# Tuning a nanobody against a Lokiarchaeota UPF0235 protein

The starting design was a 126-residue nanobody that sat across the β-strands of its target, the UPF0235 protein CEE42_14275 from Candidatus Lokiarchaeota.

Target: MDFIKIKSNNLYLLGIRVKTNSKKREILRCSETDYNLTILLRSKPIQNKANRELLNLIKKKLKVSSDQVQIIAGLKKADKILQVSFSENIVESDIINRIFN

Starting nanobody: QVQLVESGGGLVQAGGSLRLSCAASGNIGDIILVGWYRQTPGSQRELVATIVMRRGGPAGNTNYVDSVKGRFTISGDNAKNTVYLQMSSLKPEDTAVYYCNLLLISAVPRGSKDYWGQGTQVTVSS

Numbering runs sequentially along each chain, without an antibody scheme. The binder's CDR3 reached the target's N-terminal region, where binder D114 formed salt bridges with target K5 and K7. CDR1 and CDR2 met target A73 and I72, while the framework touched target K7, S8, L11 and Q70.

Every structure and outcome here reflects a computer model's view of the interface, and none was measured in a lab. Each trial mutated the best design so far, called the reference.

## Trial 1: I31L and R110S

Binder I31 rested against target A73, and R110 formed a salt bridge with target D2. The predicted effect of I31L and R110S on binding was strongly unfavorable. The model could not place the variant reliably. Losing the charge pair or reshaping the CDR1 contact could each have contributed.

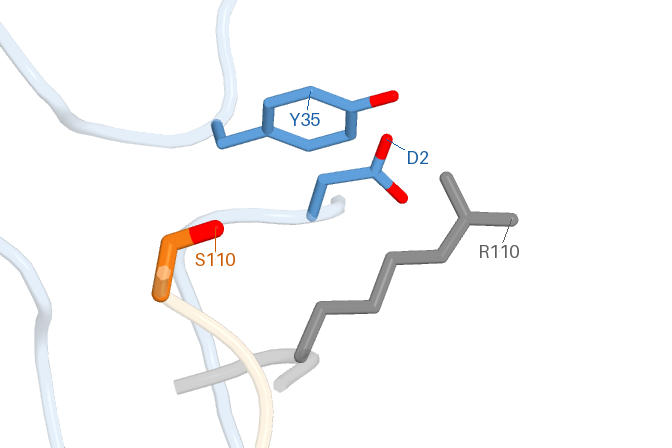
R110S near target D2 and Y35, overlaid on the earlier pose, with the old side chain gray, the new one orange and target residues blue. The close-ups each come from a single predicted structure, whose polar contacts are dashed; some don't hold up in repeat predictions, and the text doesn't count them.

## Trial 2: T50I and R54L

In CDR2, T50 grazed target L11, and R54 grazed target I71 and I72. T50I with R54L made predicted binding weaker. The pose shifted, with I50 meeting target L13 and L54 finding no stable partner. The added hydrophobic bulk may have suited the original seating poorly.

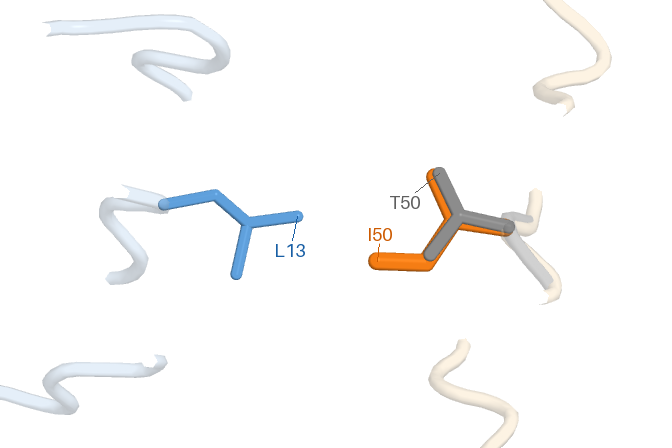
T50I beside target L13, with the old binder overlaid on the new pose.

## Trial 3: N101Q and L103V

Binder N101 hydrogen-bonded to target K7, and L103 lay against target K5 and K7. After N101Q and L103V, predicted binding was worse than the reference's. Both new residues only brushed K7, and binder L33 lost it too. That loosening probably outweighed new contacts with target I72 and the K5 backbone.

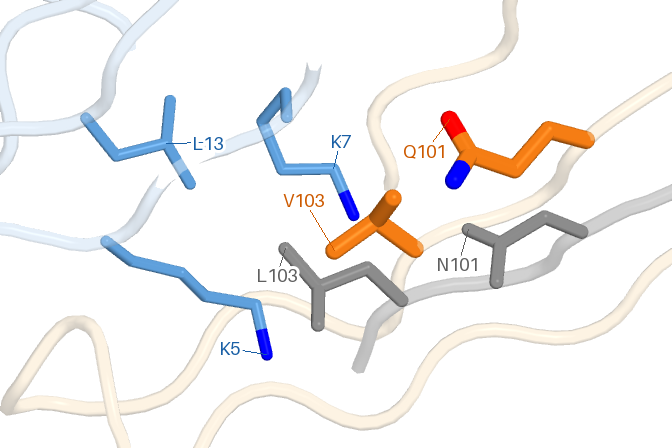
N101Q and L103V with target K5, K7 and L13.

## Trial 4: L103F

L103F alone replaced the leucine lying against target K5 and K7. The variant underperformed the reference in predicted binding. Phenylalanine kept both contacts and added target L13, so the contacts do not explain the decline. A rigid ring may fit here less comfortably than leucine.

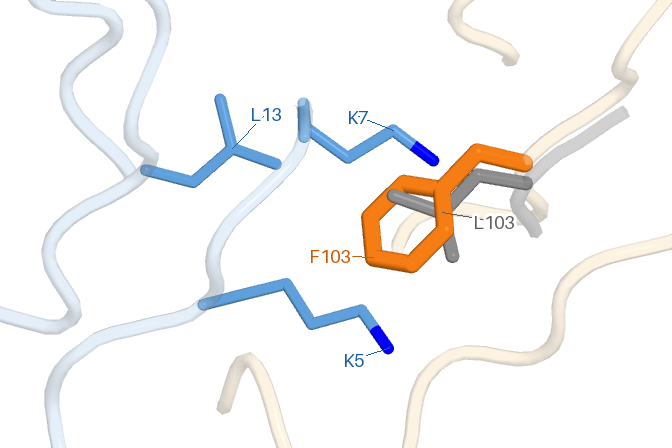
L103F with target K5, K7 and L13.

## Trial 5: I32N and V108N

Binder I32 had no regular partner, while V108 leaned on target Y35. The computed verdict on I32N and V108N was favorable, and this variant became the reference. N32 remained unengaged and N108 still met Y35, leaving the gain unexplained by contacts. Polar side chains may simply suit these loop positions.

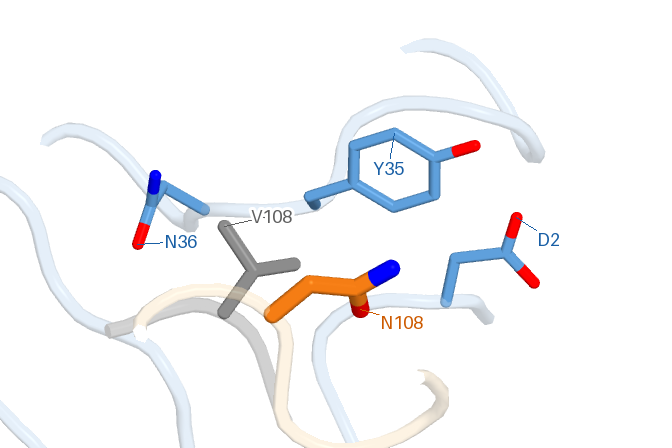
V108N with target D2, Y35 and N36.

## Trial 6: V52S and S112A

Binder V52 sat against target I72, and S112 skimmed target K5. V52S with S112A made predicted binding much weaker. Both positions kept their partners, but binder L33 lost target K7, Y37 lost its hydrogen bond to the K7 backbone, and L47 lost target S8. The mutations apparently disturbed how the wider face settled.

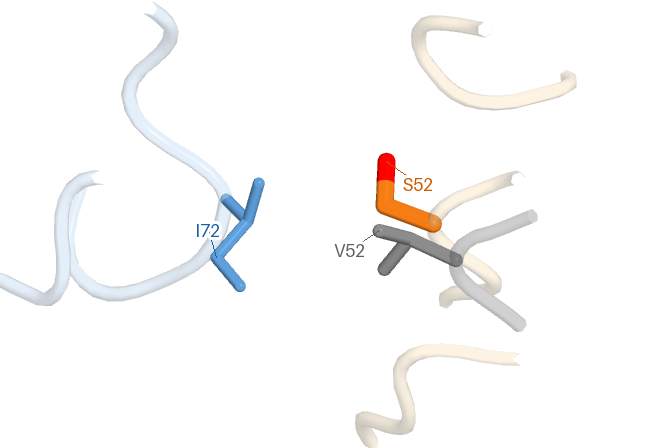
V52S beside target I72.

## Trial 7: L103P and I105L

In the reference, binder L103 touched target K7 and I105 touched target I81. Predicted binding after L103P and I105L was far worse, and no dependable pose emerged. Proline restricts the backbone and lacks an amide hydrogen, so it may have distorted CDR3, though I105L could share responsibility.

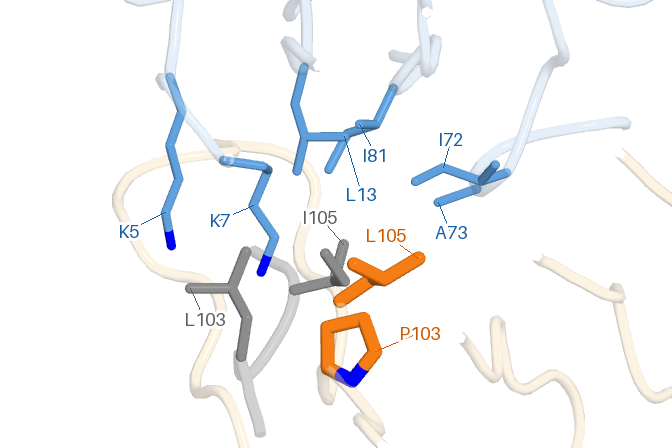
L103P and I105L with target K5, K7, L13, I72 and I81.

## Trial 8: S106T and R110E

Binder S106 grazed target I81. R110 now touched target D2 and I4, hydrogen-bonded to the M1 and I4 backbones, and formed a salt bridge with E92. The S106T and R110E variant roughly matched the reference in predicted binding and was not kept.

T106 still grazed I81, while E110 met target Y35 and brought its negative charge close to D2. The contacts do not explain this tolerance, but arginine was apparently not essential.

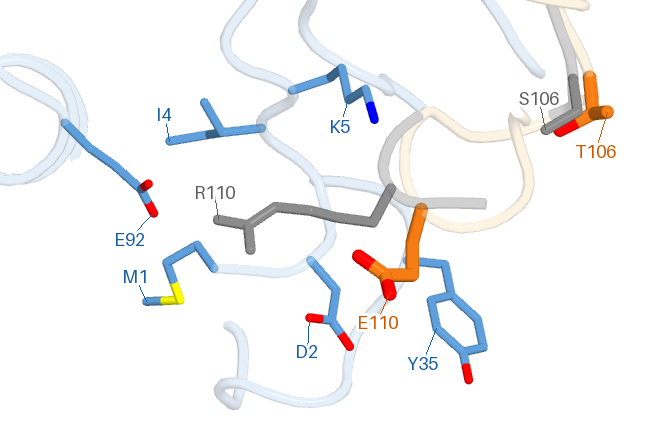
S106T and R110E with target M1, D2, I4, Y35 and E92.

## Trial 9: R54Y and S106T

Binder R54 by now hydrogen-bonded to the backbone of target I72, and S106 lay lightly on target I81. R54Y with S106T was predicted to favor binding, and both were carried forward.

Y54 kept the backbone bond and also nestled against I72, while T106 changed little. Binder T50 gained firmer contact with target L11, and I105 reached I72. Tyrosine's mix of hydrogen bonding and nonpolar surface is a plausible cause, although it was never tested alone.

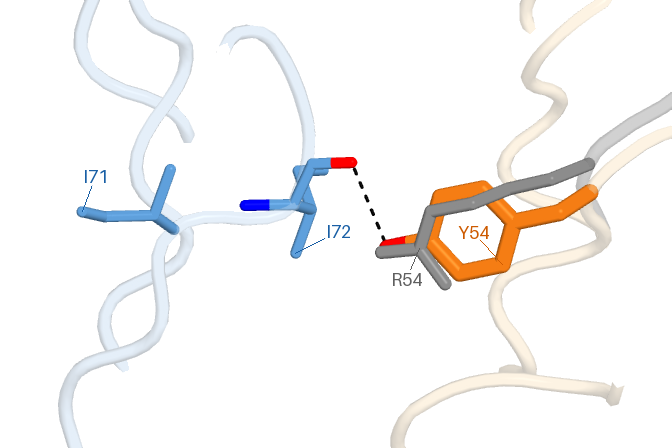
R54Y with target I71 and I72.

## Trial 10: L33R and N108L

Binder L33 lay against target K7 and L13, and N108 against target Y35. L33R with N108L weakened predicted binding sharply, leaving no trustworthy pose. Arginine would put a positive charge beside a lysine and a leucine, a likely mismatch, though N108L may also have mattered.

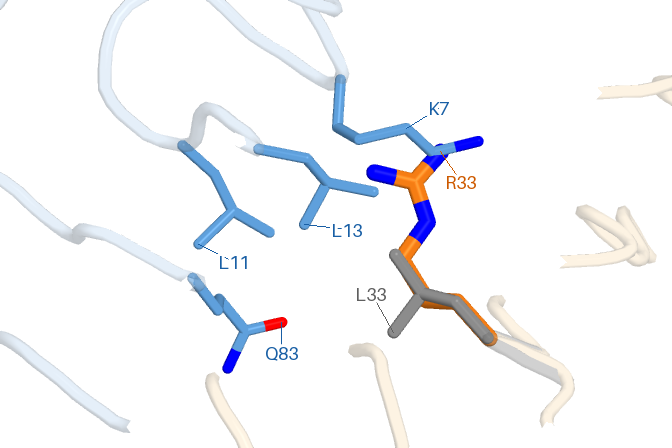
L33R near target K7, L11, L13 and Q83, overlaid on the earlier pose.

## Trial 11: P109V

Binder P109, at the CDR3 tip, touched target G15 and I81. After P109V, predicted binding was better than the reference's, and the mutation was kept.

V109 contacted target F3, I4, K5, L13 and I81. Binder A107 gained a backbone hydrogen bond to target N36. R110 gained target Y35 but released M1 and E92, and I105 left I72. Removing proline's constraint probably let the loop settle a branched side chain into this largely hydrophobic patch.

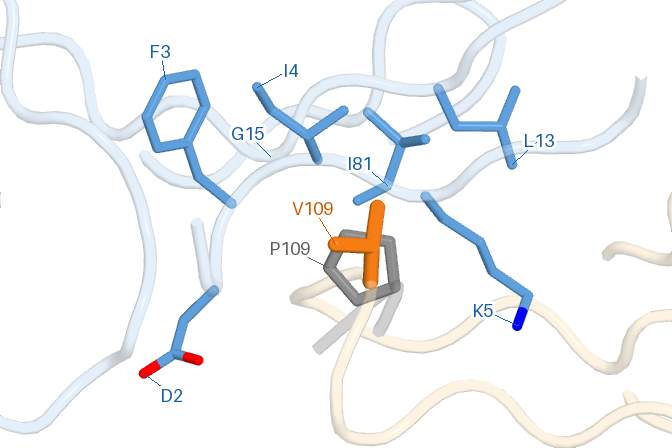
P109V with target F3, I4, K5, L13, G15 and I81.

## Trial 12: Y54L and A107V

Binder Y54 lay against target I72 and bonded to its backbone, while A107 made its backbone bond to target N36. The Y54L and A107V variant fell short of the reference in predicted binding.

L54 had no lasting contact, and V107 only skimmed target N36, D79 and I81. Binder I105 swapped I81 for I72. Losing both hydrogen bonds probably contributed.

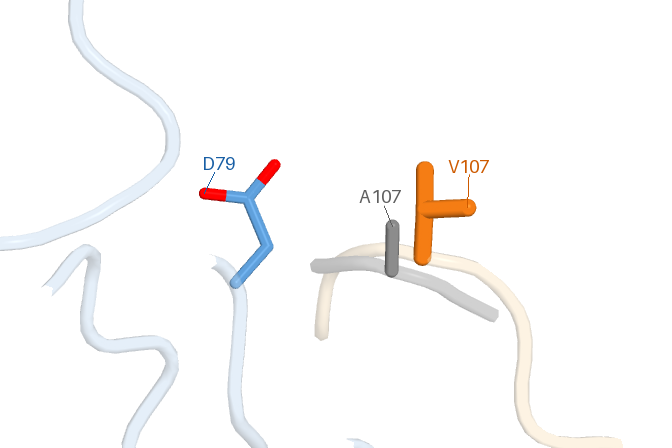
A107V beside target D79.

## Trial 13: L33V and I105M

Binder L33 covered target K7 and L13, and I105 met target I81. The predicted effect of L33V and I105M was highly unfavorable.

M105 kept I81, but V33 merely grazed target I72. V109 gained target G15, while the A107 bond to target N36 and the R110 contact with target Y35 disappeared. Valine may be too short to fill leucine's place.

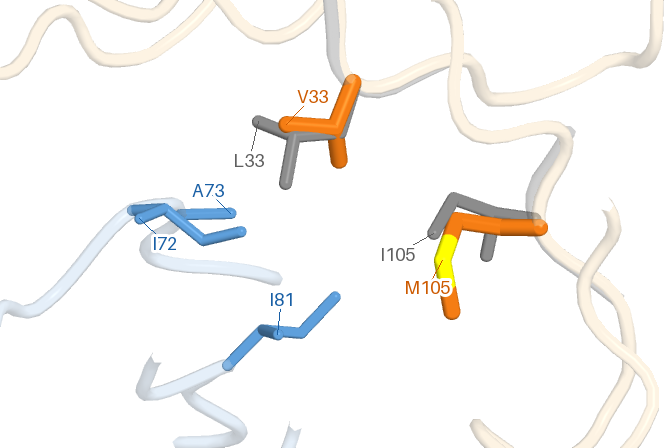
L33V and I105M with target I72, A73 and I81, with the old binder overlaid on the new pose.

## Trial 14: N101Q and I105M

Binder N101 hydrogen-bonded to target K7, and I105 rested on target I81. N101Q with I105M made modelled binding weaker. Q101 kept the bond, and M105 touched target I72 as well as I81, so the contacts offer no explanation. These more flexible side chains may cost more to hold in place.

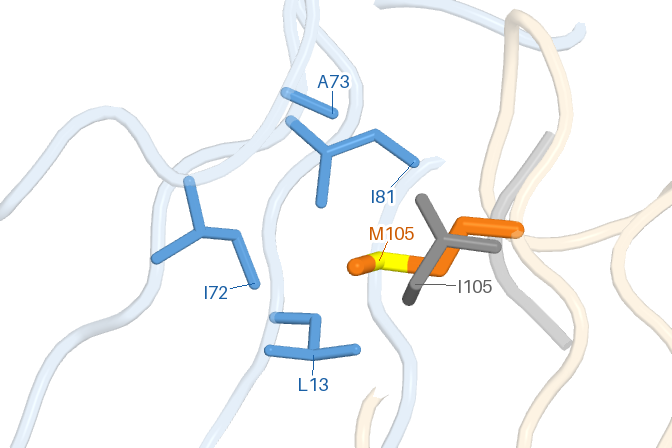
I105M with target L13, I72, A73 and I81.

## Trial 15: T50L and Y54F

Binder T50 touched target L11, and Y54 held target I72 through packing and a backbone bond. Predicted binding after T50L and Y54F was worse than the reference's.

L50 reached target K7 and L11, and binder N63 gained L11, but L47 lost L11 and I105 lost target I81. F54 made no hydrogen bond and only brushed I72, hinting that tyrosine's hydroxyl mattered.

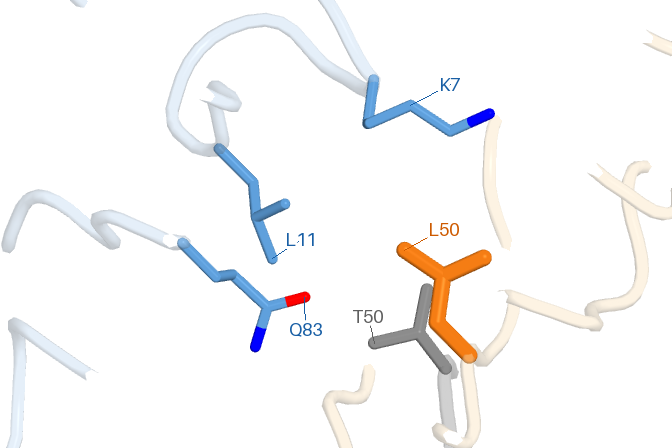
T50L with target K7, L11 and Q83.

## Trial 16: L103F and R110K

Binder L103 lay against target K5, while R110 touched target Y35 and formed a salt bridge with D2. The L103F and R110K variant trailed the reference badly in predicted binding, and its placement was uncertain. L103F had already scored poorly alone, so lysine's share of the loss is unclear.

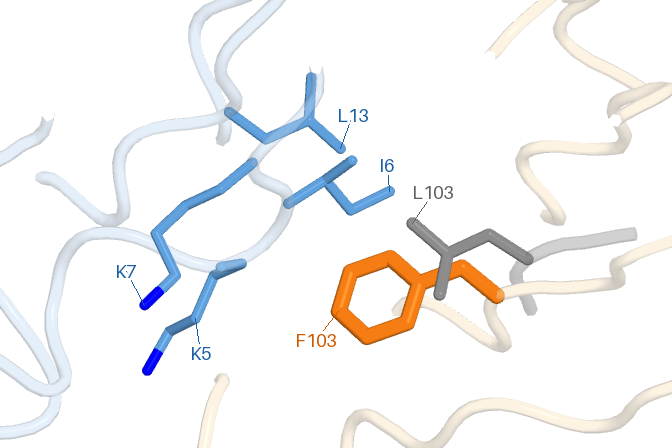
L103F with target K5, I6, K7 and L13.

## The final design

The best design came from trial 11 and carried I32N, R54Y, S106T, V108N and P109V. Its interface was modelled with confidence, and its predicted binding was far better than the starting design's.

Final nanobody: QVQLVESGGGLVQAGGSLRLSCAASGNIGDINLVGWYRQTPGSQRELVATIVMYRGGPAGNTNYVDSVKGRFTISGDNAKNTVYLQMSSLKPEDTAVYYCNLLLITANVRGSKDYWGQGTQVTVSS

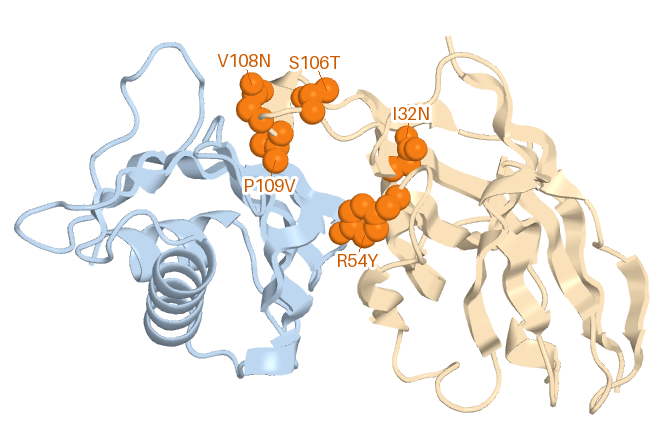
The final complex, with the target pale blue, the binder pale orange and side chains changed from the start as orange spheres.

## What this target wants

The predictions favor a binder that surrounds target K5 and K7. Binder D114 supplied the opposite charge, N101 and Y37 supplied hydrogen bonds, and leucines at 33 and 103 supplied nonpolar contact. Every variant that replaced either leucine fared worse.

They also favor valine at binder 109, against the patch around target F3, L13 and I81. This was the only gain traced to a single mutation. At target I72, they favor binder V52 and a residue at 54 that can both pack and hydrogen-bond, such as tyrosine. Binder I105 on target I81 and a small A107 near target N36 completed the fit, while asparagine suited 32 and 108. R110 paired with target D2, though one charge reversal was tolerated.

The predictions argue against phenylalanine at binder 103. Less firmly, since these mutations came in pairs, they discourage proline at 103, charged or shorter residues at 33, bulkier hydrophobes at 50, leucine or phenylalanine at 54, glutamine at 101 and methionine at 105. Extra contacts alone did not guarantee better predicted binding.